Interviewer: A tryptophan flanked by aspartates stands out in a loop of our target, a lipocalin-like domain-containing protein from Flavobacterium. The binder is a nanobody, numbered sequentially along its chain.

The target sequence: MKKVLGLSLALAFFASCSDDDGPVDMGKLTRKWYQVSTEANGETEPYDENEVCGKDYIEFISGGTFKSVDVYDCDGTMPLMDTSTDTYTTSGHTITVGSGSNTGSVTVEKLNSNELKISYQDDWDGDGDEEKVIETYTSTP

The starting nanobody: EVQLVESGGGVVQPGGSLRLSCVASRIKVSVRNMAWYRQTPGNQRDWLATISWLGARGYADSVKGRFTVSRDNAKNTVYLQMNSLRPEDTALYYCRDTTDDYWGQGTLVTVSS

Co-folded model of the target and the binder:
Amino acid sequence: MKKVLGLSLALAFFASCSDDDGPVDMGKLTRKWYQVSTEANGETEPYDENEVCGKDYIEFISGGTFKSVDVYDCDGTMPLMDTSTDTYTTSGHTITVGSGSNTGSVTVEKLNSNELKISYQDDWDGDGDEEKVIETYTSTP
Amino acid sequence: EVQLVESGGGVVQPGGSLRLSCVASRIKVSVRNMAWYRQTPGNQRDWLATISWLGARGYADSVKGRFTVSRDNAKNTVYLQMNSLRPEDTALYYCRDTTDDYWGQGTLVTVSS
């Protein structure tokens, strides 16, 4: 028996799992996404900008509406929010928000019902060189 | 034709606070990565903070815990809230669209007693 190929169940497992930046199921995009962390230059920073009364989130709405919600203060237990909307489209694993010359685009690296990872190139640390930035989101508040 | 206009700089005592504003025209901050930098004479611009258009925020170690970047997409404005200011925070402060590499003209912050 070919022991490596006798792990053909394991090869099928690897093929069917394809999950080390995960399978990307774009059908899971349309939900609220709460920031978890940002990774750049080998360092990961947790998102810590949330108010006690509610969390910041983005939302992709069926039909092409992108929503961004920033909870900037609390009035007692009531969140005070800034909300903006724009349009979005997808092409493969690319999400583009905005229209005309005013667009932002990201690549989806991982997407399932619980987790969204997106990436883009940016000069995150201001040194003149662009690096890959990875933002991780959860669908759990 | 793109313009980024910083304001809110001034003279403040150590321990004080200032809020800087960056009003953009001809671009939407809601789809741009926006950043704050500062510069002292004879030195390169130092990165301070970034807000991604999806809302992620990053800070240089020198300002983490004291400075907060935020935005108001309806006003097309990015903010830098600066608390617990120190004399070494004295600098010219710039707003940058890092997506297409546009810079503002800067606003001066002086921290002195």

What is our evidence?

Designer: Every structure and every effect on binding here is computed, not measured. Each round mutates the incumbent, the best nanobody so far, and only improvements carry forward.

Interviewer: Is Trp53→Met tolerated without loss of affinity?

Designer: Yes, predicted affinity is about unchanged. In CDR2, methionine covers the same target residues as tryptophan, Val97 and Gly104 through Val106, so the rings seem dispensable. The starting design stays.

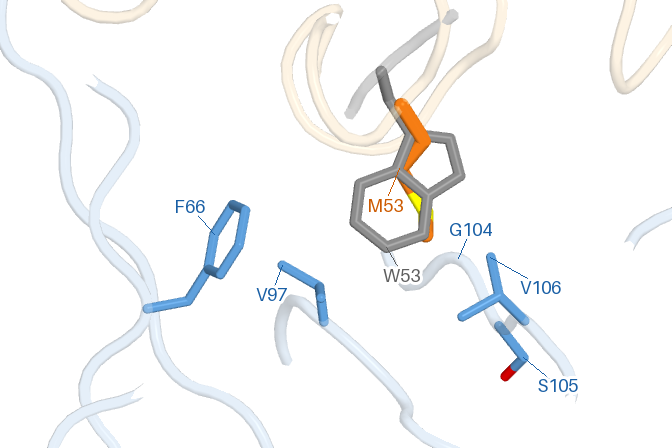
Trp53→Met, with the old side chain gray, the new one orange, and target residues including Val97 and Gly104 blue. Only one of the repeated predictions is pictured each time, with dashes for its possible hydrogen bonds; the text counts only contacts that most of the models share.

Interviewer: Explain briefly how Val31→Leu + Trp53→Met changes binding.

Designer: It boosts predicted binding and gives a new incumbent. Leu31 in CDR1 touches target Val97, Asn102 and Thr103, as valine does, while Met53 keeps only target Gly104. These contacts don't explain the gain.

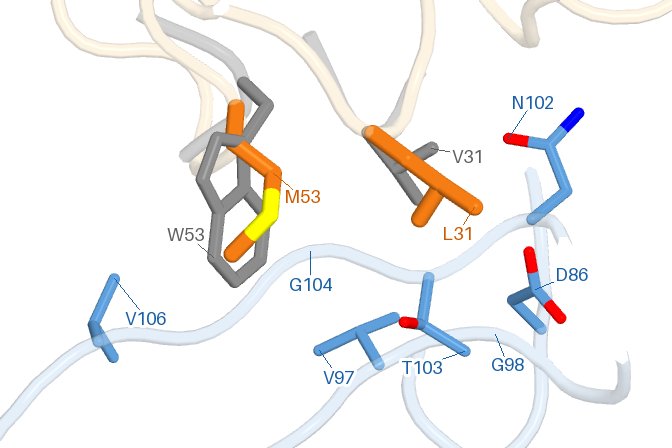
Val31→Leu + Trp53→Met beside target Val97, Asn102, Thr103 and Gly104.

Interviewer: Does Asn33→Tyr + Thr99→Ser cost us anything?

Designer: Yes, the predicted loss is large. Asn33 in CDR1 lies against target Tyr120 and hydrogen-bonds to Asp122, which Thr99 in CDR3 only grazes. The mutant cannot be placed reliably, so its contacts are unknown.

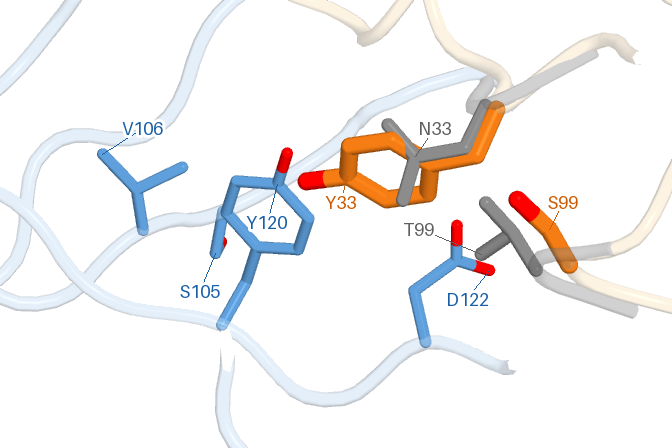
Asn33→Tyr + Thr99→Ser with target Tyr120 and Asp122.

Interviewer: What does Leu54→Phe do to affinity?

Designer: It raises predicted affinity and is kept. This CDR2 leucine sits among target Ile58, Phe66, Ile118 and Tyr137. Phenylalanine also reaches Phe60, Val97 and Val106, and its backbone hydrogen-bonds to target Gln35. The ring probably fills this hydrophobic pocket more completely.

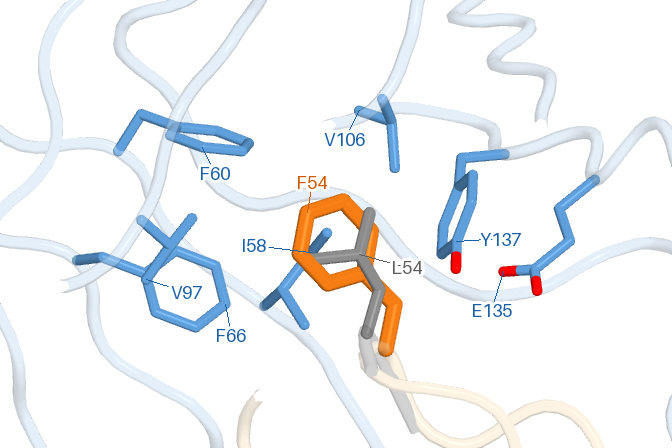
Leu54→Phe among target Ile58, Phe60, Phe66 and Val106.

Interviewer: Is Asn33→Leu + Gly58→His tolerated?

Designer: Yes, and modelled affinity even improves, so both join the incumbent. Leu33 trades the hydrogen bond to target Asp122 for packing across Tyr120, Asp122 and Trp124, the loop tryptophan. In CDR2, where glycine hardly reaches that tryptophan, His58 rests against target Trp124 and Asp125 and hydrogen-bonds to Glu45. Covering the tryptophan may help, but neither mutation can be credited alone.

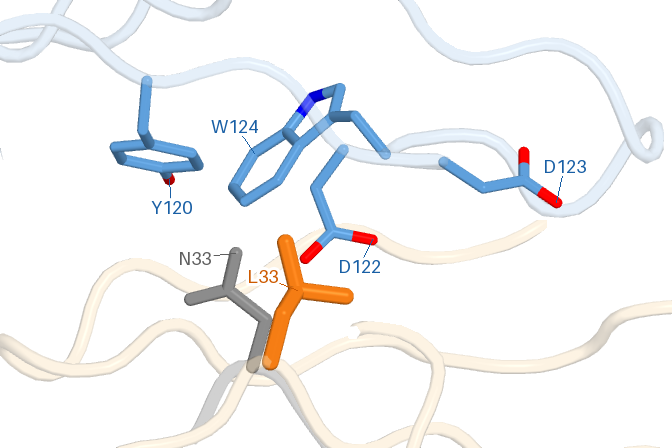
Asn33→Leu beside target Tyr120, Asp122 and Trp124.

Interviewer: How does Ile27→His change binding?

Designer: It leaves predicted binding about as is. Either CDR1 side chain merely brushes target Asn102, so Ile27 stays.

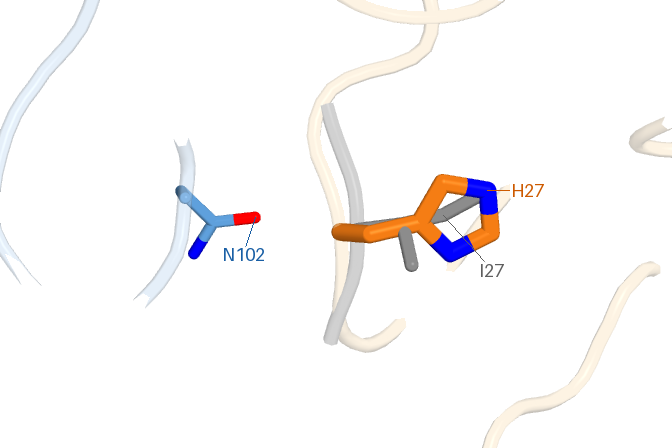
Ile27→His near target Asn102.

Interviewer: Is there a cost to Arg26→Tyr + Leu31→Val?

Designer: No, computed binding holds, and the incumbent stands. Position 26 in CDR1 scarcely meets target Asn102 either way. Valine keeps leucine's contacts with target Val97 and Thr103, suggesting leucine isn't essential here.

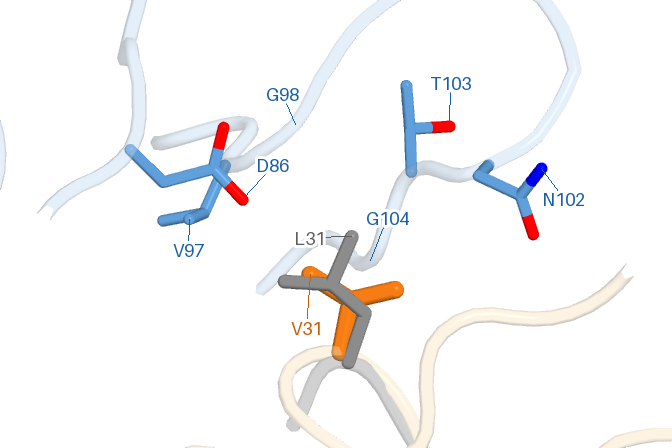
Leu31→Val beside target Val97 and Thr103.

Interviewer: What happens to affinity with Ile27→Leu + Thr99→Val?

Designer: Nothing meaningful in the prediction, so neither is kept. Leu27 remains peripheral, and Val99 gives up threonine's hydrogen bond to target Asp122, which appears expendable.

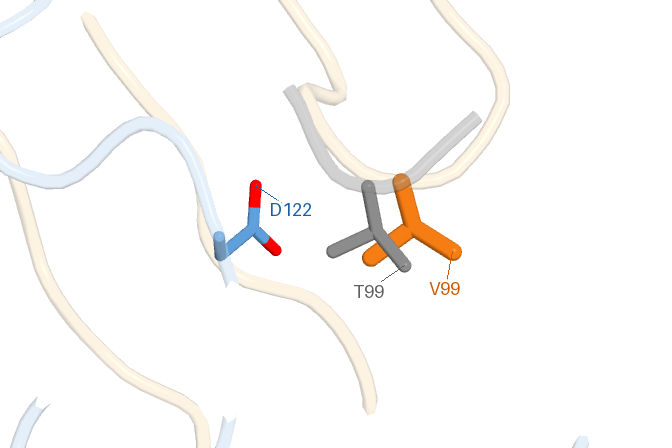
Thr99→Val near target Asp122.

Interviewer: Does affinity withstand Phe54→Met + Thr98→Lys?

Designer: No, predicted affinity drops. Met54 loses the ring's contacts with target Phe60, Val97 and Val106. In CDR3, Lys98 replaces a hydrogen bond to target Asp122 with a salt bridge. An underfilled pocket is a plausible cause, though lysine may contribute.

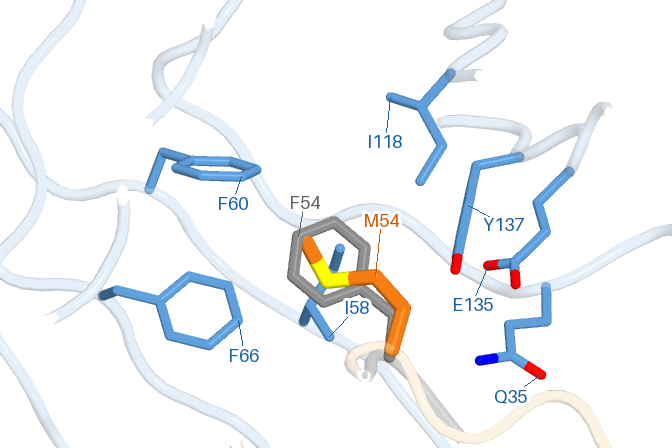
Phe54→Met among target Ile58, Phe60, Phe66 and Ile118.

Interviewer: Describe how Phe54→Tyr + His58→Arg changes binding.

Designer: It severely erodes modelled binding. Tyr54 loses target Phe60 and Val97 and meets Glu135, perhaps because its hydroxyl suits the oily pocket poorly. Arg58 swaps histidine's hydrogen bond for salt bridges to target Glu43 and Glu45. That looks favorable, but the two effects can't be separated.

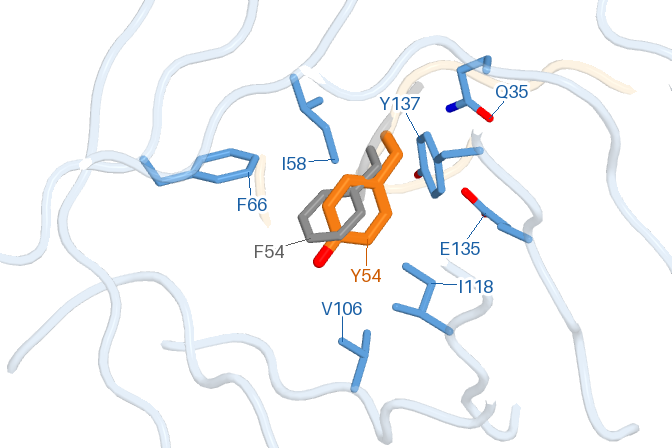
Phe54→Tyr among target Phe66, Val106, Glu135 and Tyr137.

Interviewer: Does Ser52→Thr cost us any binding?

Designer: Yes, binding is predicted to weaken. Threonine preserves this CDR2 serine's hydrogen bond to target Glu135 and adds contact with Tyr120, but binder Thr50 stops packing against target Trp124. Even an extra methyl group may crowd this spot.

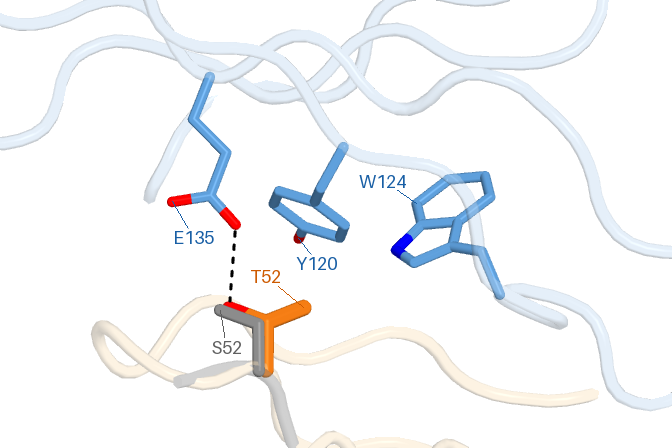
Ser52→Thr beside target Tyr120, Trp124 and Glu135.

Interviewer: What does Phe54→Leu + Arg57→Glu do to affinity?

Designer: It lowers predicted affinity sharply. Leu54 retains only target Ile118 and Tyr137. In the same loop, Arg57's salt bridge to target Glu49 gives way to neighboring negative charges. Poorer filling and repulsion probably both matter.

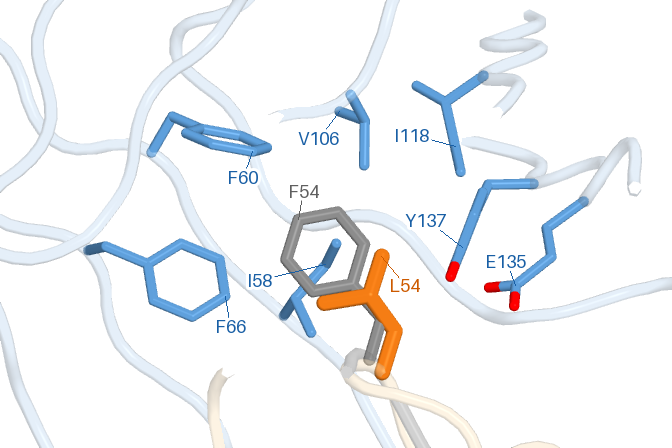
Phe54→Leu among target Phe60, Phe66, Ile118 and Tyr137.

Interviewer: Is Thr50→His + Ser52→Met tolerated without loss?

Designer: No, computed affinity falls steeply. His50 in CDR2 still touches target Trp124 but loses threonine's hydrogen bond to its backbone. Met52 meets target Tyr120 and forfeits the bond to Glu135. Small hydroxyl side chains seem to fit better here.

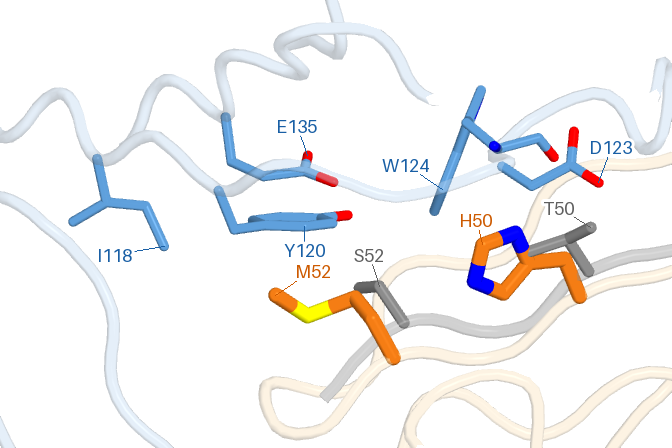
Thr50→His + Ser52→Met beside target Tyr120, Trp124 and Glu135.

Interviewer: How does Lys28→Ile affect binding?

Designer: Predicted binding stays much the same. In CDR1, isoleucine still lies against target Asn102 but loses a hydrogen bond to it and the salt bridge to target Asp86. Those may add little because water competes for them. Lys28 remains.

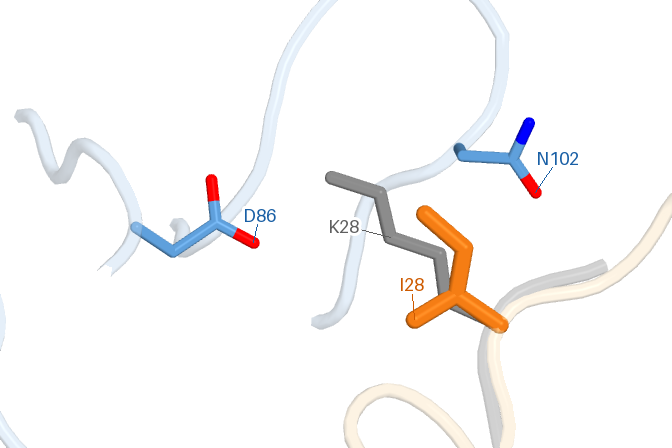
Lys28→Ile near target Asp86 and Asn102.

Interviewer: Do we pay anything for Leu33→Tyr + Ser52→Asn?

Designer: Yes, heavily, in modelled binding. Tyr33 keeps target Tyr120 but loses Asp122 and Trp124. Asn52 still bonds to target Glu135, while binder Thr50 lets go of the tryptophan. Either larger side chain could be disturbing the fit against that loop.

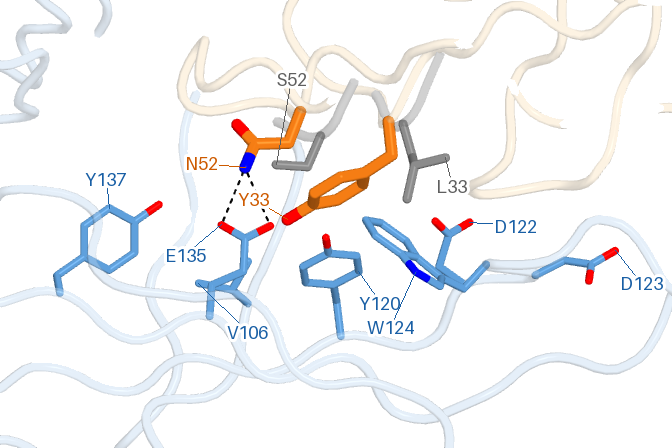
Leu33→Tyr + Ser52→Asn with target Tyr120, Asp122, Trp124 and Glu135.

Interviewer: How does affinity respond to Leu33→Ile + Ala56→Leu?

Designer: It falls in the prediction. Both positions lose contact with target Trp124, although Leu56 in CDR2 gains target Gln35, Tyr47 and Tyr137. Packing elsewhere apparently doesn't compensate, but which mutation is responsible is unclear.

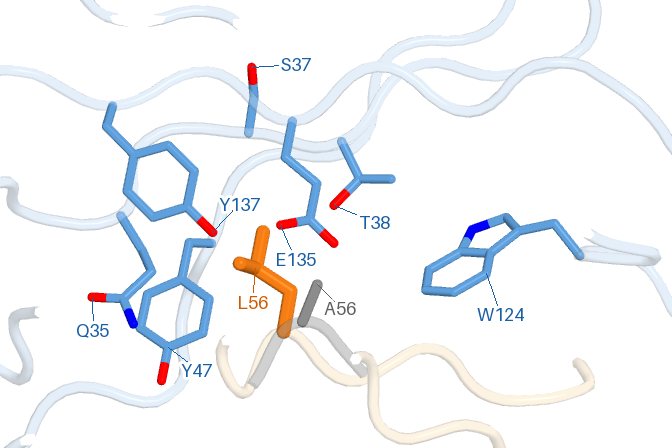
Ala56→Leu among target Gln35, Tyr47, Trp124 and Tyr137.

Interviewer: Can the nanobody take Leu33→Lys without losing affinity?

Designer: No, predicted affinity declines. Lysine keeps target Tyr120 and Asp122 and bonds to the backbone of Gln121, but forms no salt bridge. Both it and binder Thr50 lose target Trp124, again suggesting that the tryptophan matters.

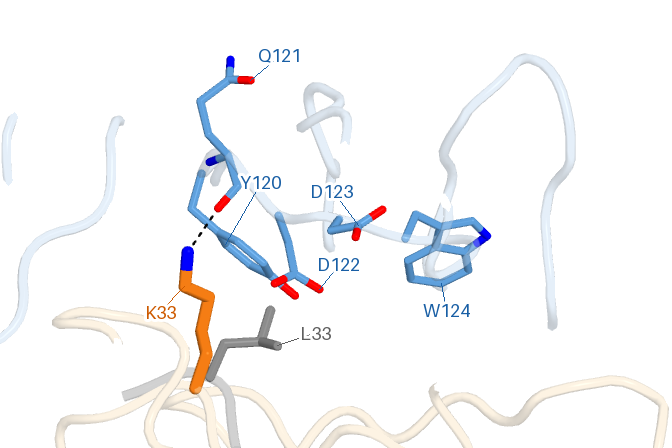
Leu33→Lys beside target Tyr120, Gln121, Asp122 and Trp124.

Interviewer: Which design comes out best?

Designer: The one carrying Val31→Leu + Asn33→Leu + Trp53→Met + Leu54→Phe + Gly58→His. It is predicted to bind far better than the start, with a confidently modelled interface.

Its sequence: EVQLVESGGGVVQPGGSLRLSCVASRIKVSLRLMAWYRQTPGNQRDWLATISMFGARHYADSVKGRFTVSRDNAKNTVYLQMNSLRPEDTALYYCRDTTDDYWGQGTLVTVSS

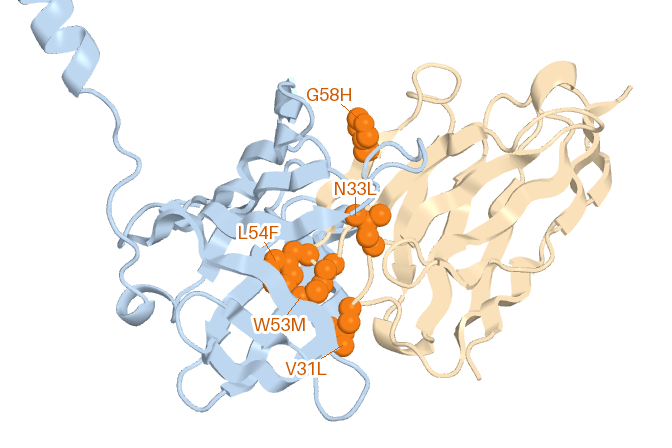
The whole final complex, with the target pale blue, the binder pale orange, and side chains that differ from the start as orange spheres.

Interviewer: What does this target want from a binder?

Designer: The predictions favor phenylalanine at binder position 54, filling the hydrophobic pocket formed by the target's strands. Around target Trp124 they favor a snug set of binder residues: Leu33 and His58, which arrive together, with small Thr50 and Ala56. Binder Ser52 offers a compact hydroxyl to target Glu135, and binder Arg57 a positive charge to target Glu49. Binder positions 26, 27, 28, 31, 53 and 99 look more forgiving.

They argue against enlarging Ser52 or putting lysine at 33 and, from paired mutations only, against tyrosine at 33 or 54 and an acid at 57. Although this target is acidic, extra positive charge brings no predicted gain in the variants tried, so keeping the pocket filled and the tryptophan covered appears to matter more.